# Refining a minibinder against a bacterial DUF4154 protein

The target is a bacterial DUF4154 domain-containing protein. Its binding site combines helices and strands, with hydrophobic side chains bordered by polar groups and lysines. The binder is a helical miniprotein of 63 residues.

Target sequence: MNLRFFQKIGLSMMIGTSLFLGGAPVQAAGSEETIKAALLFNIMKFVKWPSSGSLKVCAVGSSGMASALEQKLKGQNINGQSVSFAVTSAASAAACQVAIFEGGSVPGNFKSLPVLTVGNGGIVSFSVAVGKVQFSLDQTTAKKNNLGISAQLLKLAKSVY

Starting binder: MKDKYRKEFKEFLKENGIELSEKQKFYIELMFDLMDDPPELFESQSDPELGELFREFLEEYNQ

The two are predicted to dock like this:
Amino acid sequence: MNLRFFQKIGLSMMIGTSLFLGGAPVQAAGSEETIKAALLFNIMKFVKWPSSGSLKVCAVGSSGMASALEQKLKGQNINGQSVSFAVTSAASAAACQVAIFEGGSVPGNFKSLPVLTVGNGGIVSFSVAVGKVQFSLDQTTAKKNNLGISAQLLKLAKSVY
Amino acid sequence: MKDKYRKEFKEFLKENGIELSEKQKFYIELMFDLMDDPPELFESQSDPELGELFREFLEEYNQ
């Protein structure tokens, strides 16, 4: 079952496994929001918080990304730490380990907290080009706030500040 | 449950003599997290060969 296995891909009858219907009903996260949620989940595996307790992930406001992320986190651990999810206010998110401001800017008061901020001006920010979601990392702010970002993750980012 | 998929995928790579780069190892984990979504989602987020490889694995595994 070596290289010949790849050459047999044309025998697959799973043509219908692809969604080729455009204009699907918007009742859940869109494709970009689903990808962002999965990326953030995997990014978190490469971050060290100064505390060893559970990881509270807080979405500020409801969004499709928040819904997708809640589903990804259900029943999960990250590096042996339990994970919880909530939709919260900005004020309450200051006590979380991750604070998500999708579709908006990270408030300035978060830039001095040991919180992995996600959004415009956050430690993690996403950009989308031609269906590809990329992420950038603010390593300067992360280090200042005692958040450890692995060198492996830094190499994967579109930009590192 | 995803641990079973990861074990089977490791065997799939071994049987086909495939070694992944460090970047590909990151994106394979992303693809596992997207495996219940349409394949276009995980295929769009990595190099085309890795996405095709993962789709082939899923088709064989779920057949």

At the start, binder helix 2 lays F26, L30 and L34 against a target surface that includes I35, A38, L39, F46 and L156, while binder D33 and D37 reach target N42 and K72. From helix 3, binder L41 rests on target I35, and binder Q45 hydrogen-bonds to the target backbone.

Every structure and outcome here reflects a computational prediction of the interface, not a laboratory measurement. Each mutant is compared with the best design so far, called the working design.

## 1. Positions 29, 41 and 52

This mutant changes E to R at position 29, L to R at 41 and E to Q at 52. Its estimated affinity is lower than that of the starting design, which stays. No reliable pose emerges. Binder L41 had rested against target S31, T34 and I35, where a charge may fit poorly, but the three effects cannot be separated.

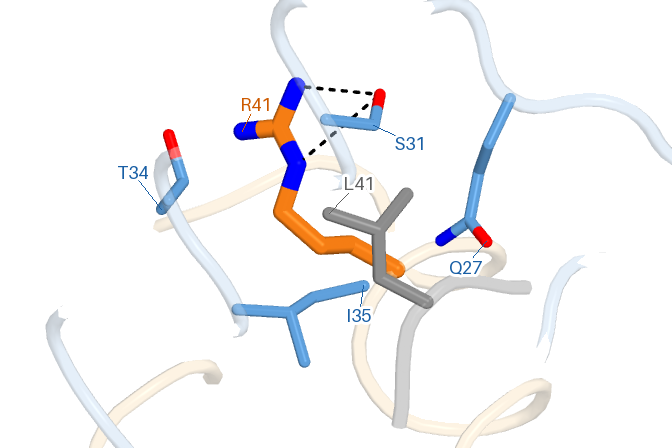
L to R at position 41 (old side chain gray, new orange), with target S31, T34 and I35 in blue. Throughout, dashed lines are the polar contacts of just the one model drawn; the text follows the consensus of the predictions, so the two can differ.

## 2. Position 59

For E to Y at position 59, the predicted verdict is an impaired binder. Neither side chain at this helix 4 position keeps in touch with the target, so the contacts do not explain the loss.

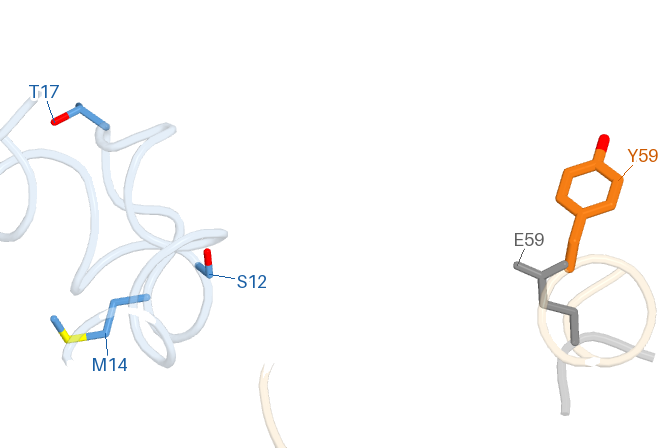
E to Y at position 59, with target S12, M14 and T17.

## 3. Positions 37 and 44

With D to E at position 37 and S to A at 44, predicted binding improves, and both substitutions are carried forward. The binder shifts: its residue 37 trades a salt bridge with target K72 for packing against target T34, while binder D33 settles against that lysine. Position 44, in helix 3, only grazes the target before and after. The longer glutamate may permit better seating, though neither substitution is tested alone.

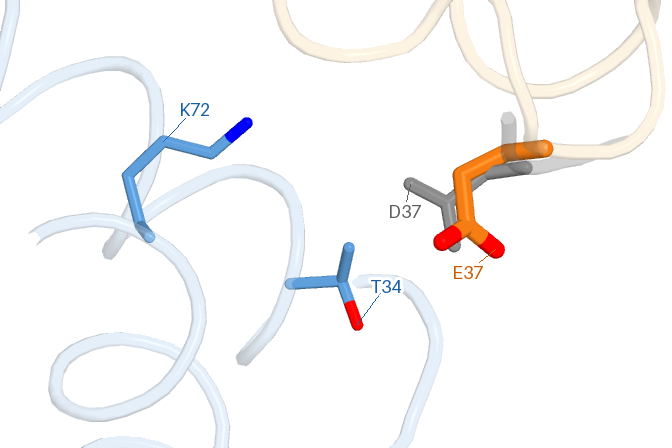
D to E at position 37, with target T34 and K72.

## 4. Position 30

Changing L to V at position 30 gives a higher estimated affinity, and V30 joins the working design. Leucine lay against target A38 and L39, whereas valine meets L39 and N42. The side chain remains hydrophobic, so the gain may come from a shape that better suits this pose.

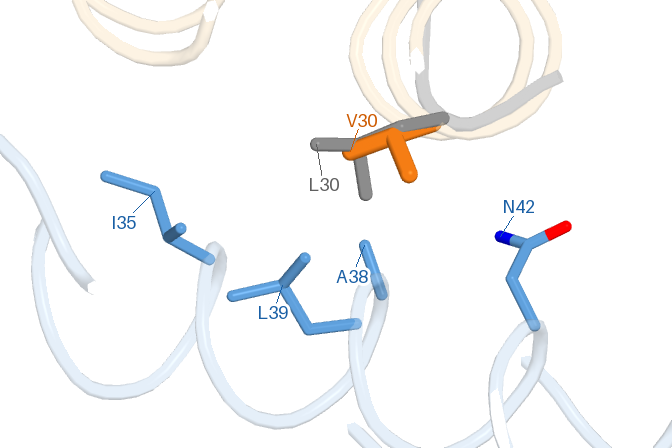
L to V at position 30, with target A38, L39 and N42.

## 5. Positions 29 and 45

For E to T at position 29 with Q to A at 45, the prediction is a greatly impaired binder. Binder T29 gains a hydrogen bond to target N42. Alanine at 45 still touches target I35 but cannot make glutamine's hydrogen bonds to the backbone of target G131 and V133. Losing these plausibly outweighs the new bond.

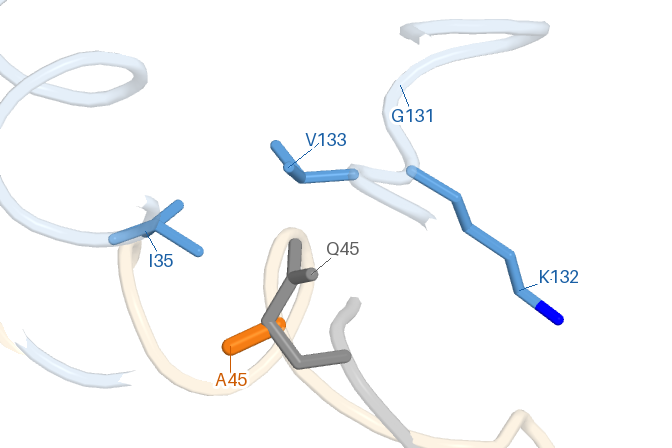
Q to A at position 45, with target I35, G131, K132 and V133.

## 6. Position 46

With S to A at position 46, modelled binding deteriorates. This loop serine only brushed target K132, and alanine makes no lasting contact. The hydroxyl may help near the lysine, but so faint a contact is thin evidence.

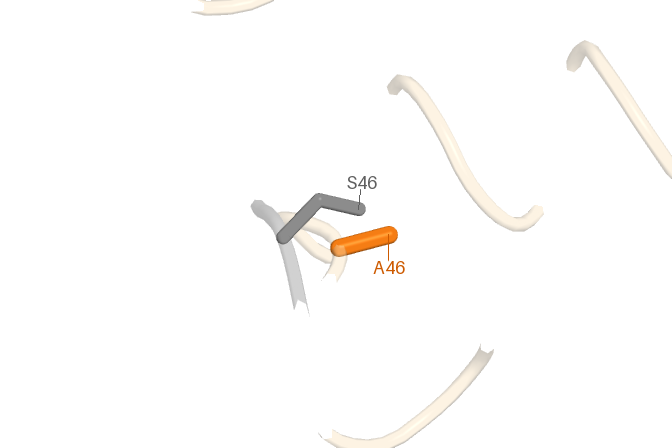
S to A at position 46, with the old binder overlaid on the new pose and no target residue near enough to draw.

## 7. Positions 26 and 41

Changing F to Y at position 26 and L to W at 41 puts estimated affinity far below that of the working design. The mutant cannot be placed with confidence. Binder F26 had nestled among target L39, N42, F46, F135, L153 and L156. Burying a hydroxyl in this largely hydrophobic pocket may be costly, and tryptophan may crowd target S31 and I35.

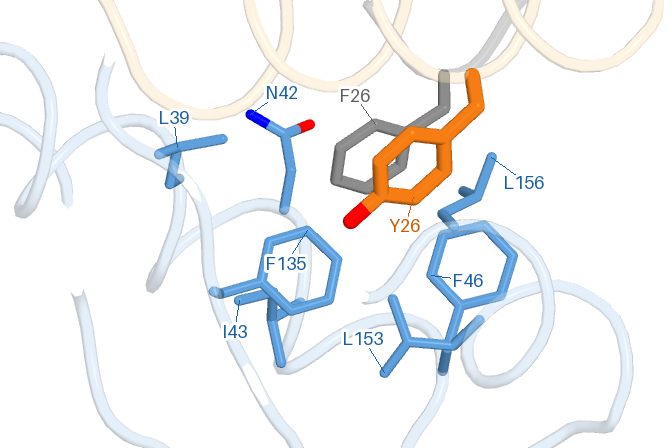
F to Y at position 26, overlaid on the earlier pose, with target L39, F46, F135 and L156.

## 8. Position 26

For F to K at position 26, the computed verdict is a severely impaired binder. No dependable pose is found, and here a single substitution is responsible. Lysine removes the aromatic ring and offers a charge to a mostly nonpolar pocket, which probably cannot repay the cost of stripping away its water.

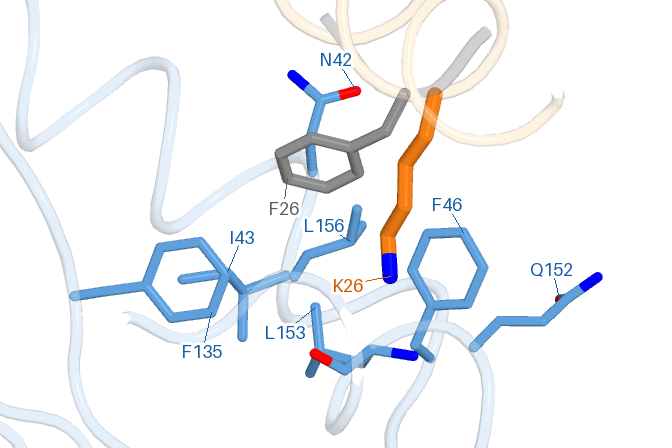
F to K at position 26, overlaid on the earlier pose, with target F46, F135, L153 and L156.

## 9. Positions 34 and 36

With L to M at position 34 and D to I at 36, predicted binding deteriorates sharply. Binder L34 had covered target T34, I35 and A38, and methionine keeps only I35. The new isoleucine reaches target T34, but binder D33 loses its backbone hydrogen bond with target K72. Extra hydrophobic surface apparently does not make up for the altered fit of helix 2.

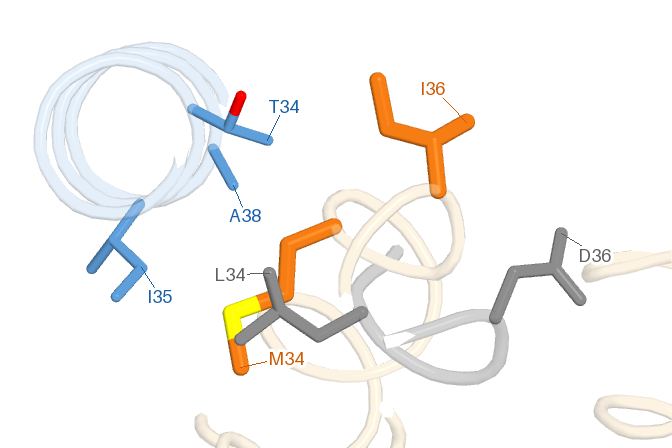
L to M at position 34 and D to I at 36, with the old binder overlaid on the new pose beside target T34, I35 and A38.

## 10. Positions 30 and 37

Changing V to L at position 30 and E to D at 37 gives a much lower estimated affinity. Both restore starting residues, and the binder moves. Leucine returns to target A38 and L39, while aspartate hardly reaches target T34 and does not regain its salt bridge. Binder A44, the only remaining substitution, seems unable to sustain the earlier gains alone.

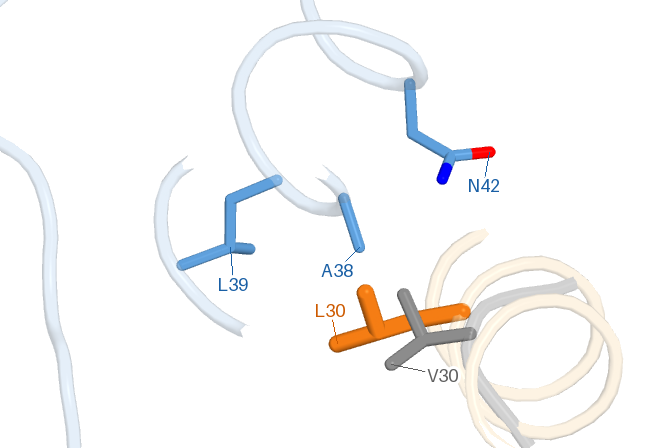
V to L at position 30, with the old binder overlaid on the new pose beside target A38, L39 and N42.

## 11. Positions 30, 32 and 38

This mutant changes V to F at position 30, F to G at 32 and P to E at 38. The predicted verdict is an improved binder, and all three enter the working design.

The binder reseats itself. Where valine touched only target L39 and N42, phenylalanine also reaches I43, F46, F135, L153 and L156, and adds a backbone hydrogen bond with N42. Binder F26 moves toward target Q152, binder Y27 meets target L156, and binder M31 meets target L39. Position 32 makes no stable contact, and loop residue 38 only skims target T34. The ring's entry into the pocket is the likeliest cause, although this mutant alone cannot establish it.

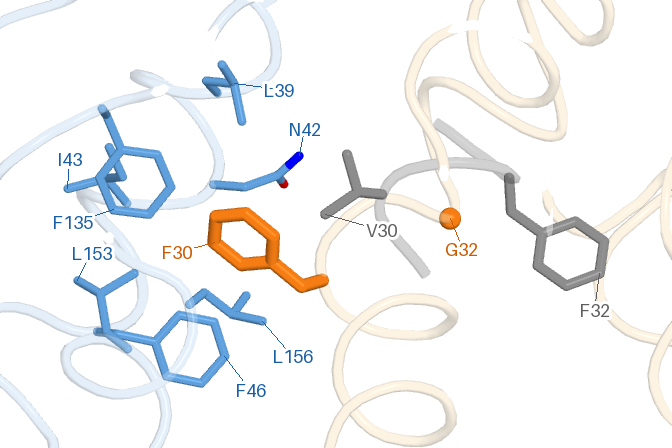
V to F at position 30 and F to G at 32, with the old binder overlaid on the new pose beside target L39, I43, F46 and F135.

## 12. Positions 33 and 48

With D to S at position 33 and P to Q at 48, computed binding falls steeply. No convincing pose remains. Binder D33 had a hydrogen bond to target N42 and a salt bridge with target K72, a pairing that short, neutral serine cannot reproduce. Binder P48 only grazed target K132, but replacing it could also alter helix 4.

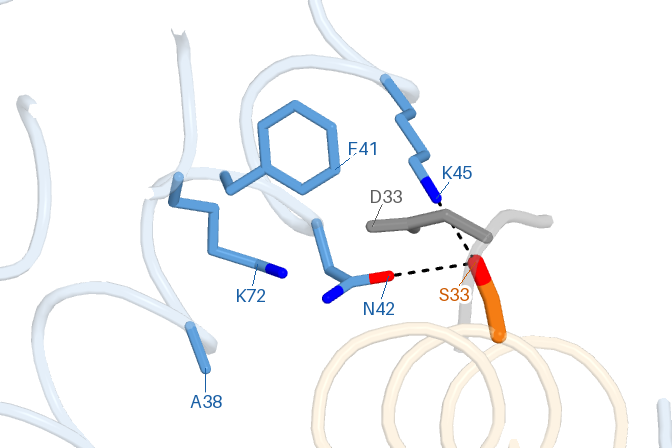
D to S at position 33, with target F41, N42 and K72.

## 13. Position 30

Changing F to T at position 30 leaves estimated affinity far lower. Threonine keeps the backbone hydrogen bond with target N42 but packs against only target F46 and L156. The pose changes, and binder D33 loses its salt bridge. A small, partly polar side chain seems to leave the pocket underfilled.

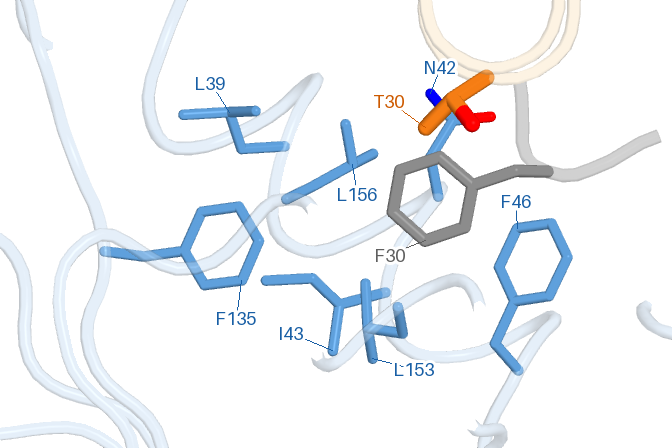
F to T at position 30, with target L39, N42, F46, F135 and L156.

## 14. Position 45

For Q to E at position 45, the prediction is a strongly impaired binder. Glutamate retains the hydrogen bond to the backbone of target V133, but its packing moves from target I35 to K132, and binder L41 loses target S31. The two side chains are nearly the same shape, which suggests that a neutral amide suits this spot better than a charge, even beside a lysine.

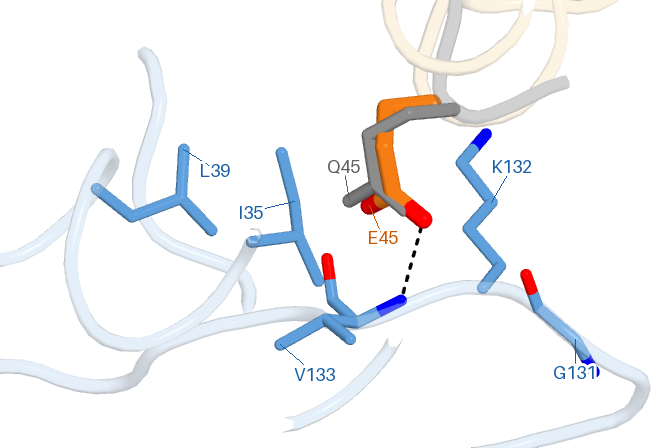
Q to E at position 45, with target I35, K132 and V133.

## 15. Positions 30, 37 and 48

With F to W at position 30, E to T at 37 and P to L at 48, binding is expected to deteriorate greatly. The mutant has no trustworthy pose. Tryptophan may be too large for the pocket, and threonine cannot form the salt bridge that binder E37 makes with target K72 in the working design. The blame cannot be assigned to one substitution.

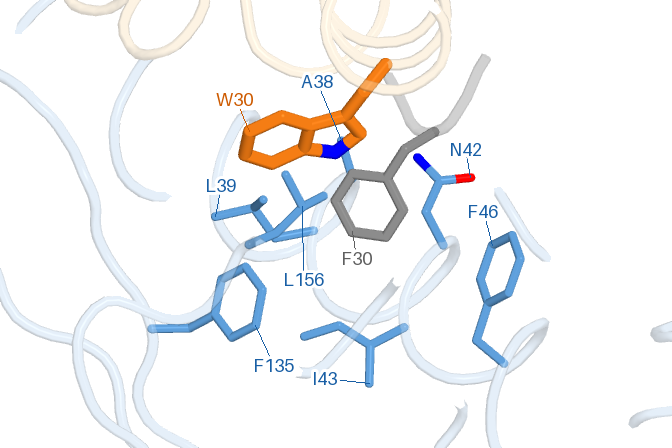
F to W at position 30, overlaid on the earlier pose, with target L39, I43, F46 and F135.

## 16. Positions 26 and 27

Changing F to A at position 26 and Y to L at 27 lowers estimated affinity by a wide margin. The binder's placement becomes uncertain. Its F26 had lain against target F46, Q152 and L156, and its Y27 against L156. Removing both rings probably uncovers this side of the hydrophobic patch.

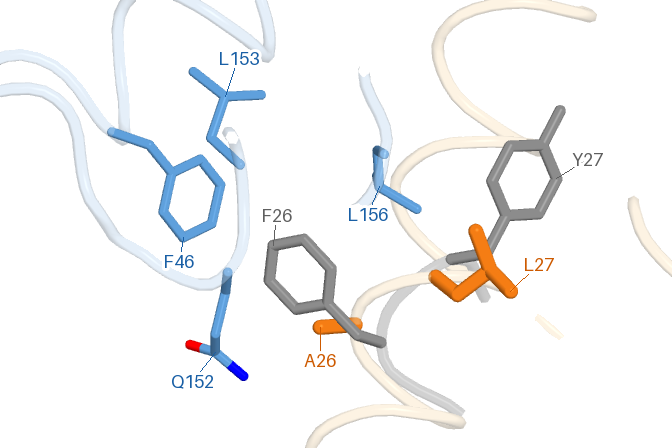
F to A at position 26 and Y to L at 27, overlaid on the earlier pose, with target F46, Q152 and L156.

## 17. Positions 26 and 46

For F to S at position 26 with S to E at 46, the modelled verdict is a heavily impaired binder. Again no clear pose forms. Serine offers little of phenylalanine's nonpolar surface, a loss consistent with the other results at position 26. However, binder S46 has a backbone hydrogen bond with target K132 in the working design, so the loop substitution may contribute.

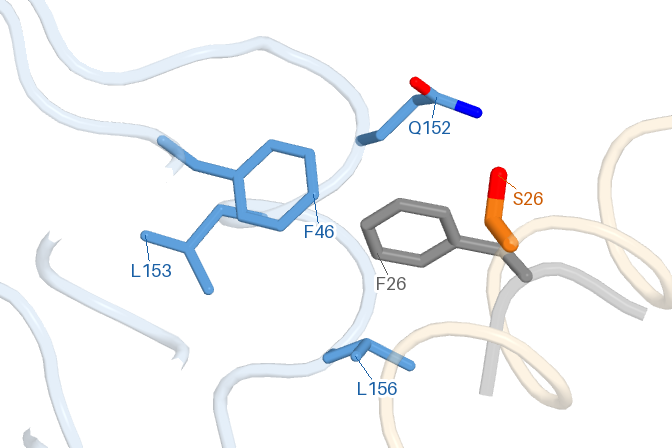
F to S at position 26, overlaid on the earlier pose, with target F46, Q152, L153 and L156.

## 18. Positions 33, 34 and 41

With D to L at position 33, L to Y at 34 and L to F at 41, predicted binding worsens greatly. In the altered pose, leucine loses aspartate's links to target N42 and K72, although tyrosine hydrogen-bonds to that lysine. The new phenylalanine keeps target I35 but exchanges S31 and T34 for A38, and binder Q45 loses its packing against target I35 and V133. The larger rings may displace helix 3 just as a polar anchor is removed.

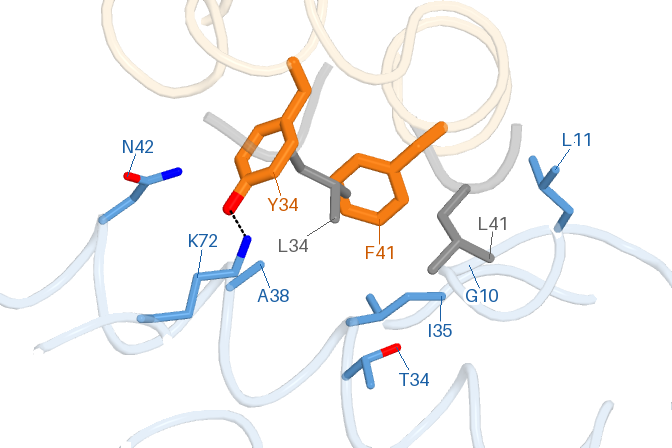
L to F at position 41 and L to Y at 34, with target T34, I35, A38 and K72.

## 19. Position 30

Changing F to L at position 30 gives a lower estimated affinity than the working design. Leucine retains target N42, F46, L153 and L156 but misses L39, I43 and F135, and the binder shifts so that its L41 leaves target I35. The penalty is milder than with threonine, suggesting that hydrophobic bulk helps in this pose and that phenylalanine fills the pocket more completely.

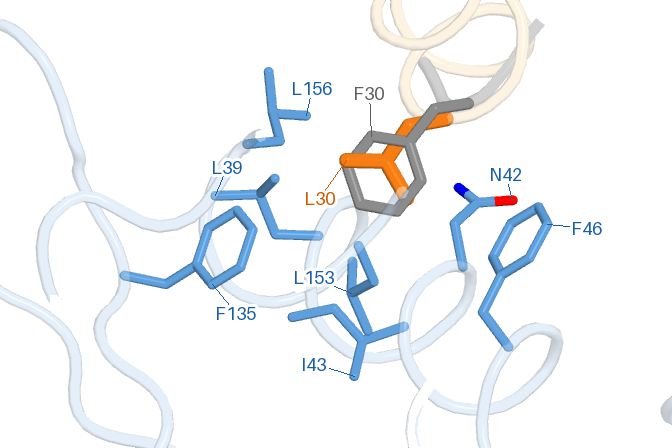
F to L at position 30, with target L39, I43, F46 and F135.

## The final design

The best design is mutant 11, predicted to bind far better than the start and with a confidently modelled interface. Overall it changes L to F at position 30, F to G at 32, D to E at 37, P to E at 38 and S to A at 44.

Final binder: MKDKYRKEFKEFLKENGIELSEKQKFYIEFMGDLMDEEPELFEAQSDPELGELFREFLEEYNQ

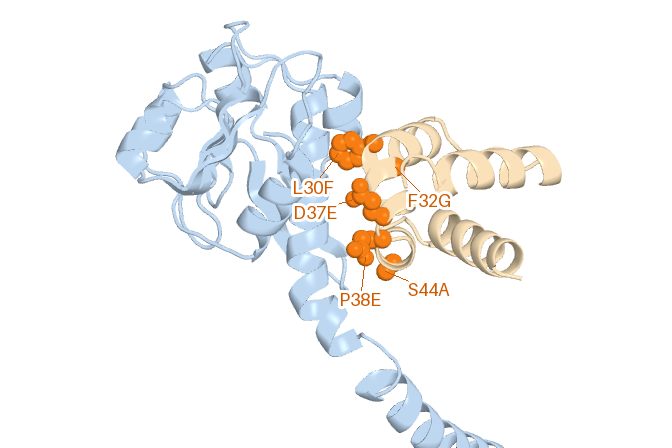
The final complex, with the target pale blue, the binder pale orange and the side chains that differ from the start as orange spheres.

## What this target wants

The predictions favor phenylalanine at binder position 30, in the pocket lined by target L39, I43, F46, F135, L153 and L156, with binder F26, Y27 and M31 alongside. Fit appears to matter beyond size, since valine outperforms leucine at position 30 in the earlier pose.

Around this core, they favor acidic binder residues at 33 and 37 facing target K72, leucines at 34 and 41 against the target helix spanning S31 to A38, neutral glutamine at 45 for the backbone of target V133, and serine at 46. Single substitutions support the choices at 26, 30, 45 and 46, while the rest depend on combined substitutions or contacts alone.

The predictions argue against small polar or charged side chains in the aromatic core, a negative charge at 45, and alanine at 46. More tentatively, they discourage removing the acid at 33, adding tryptophan at 30, or placing larger rings at 34 and 41.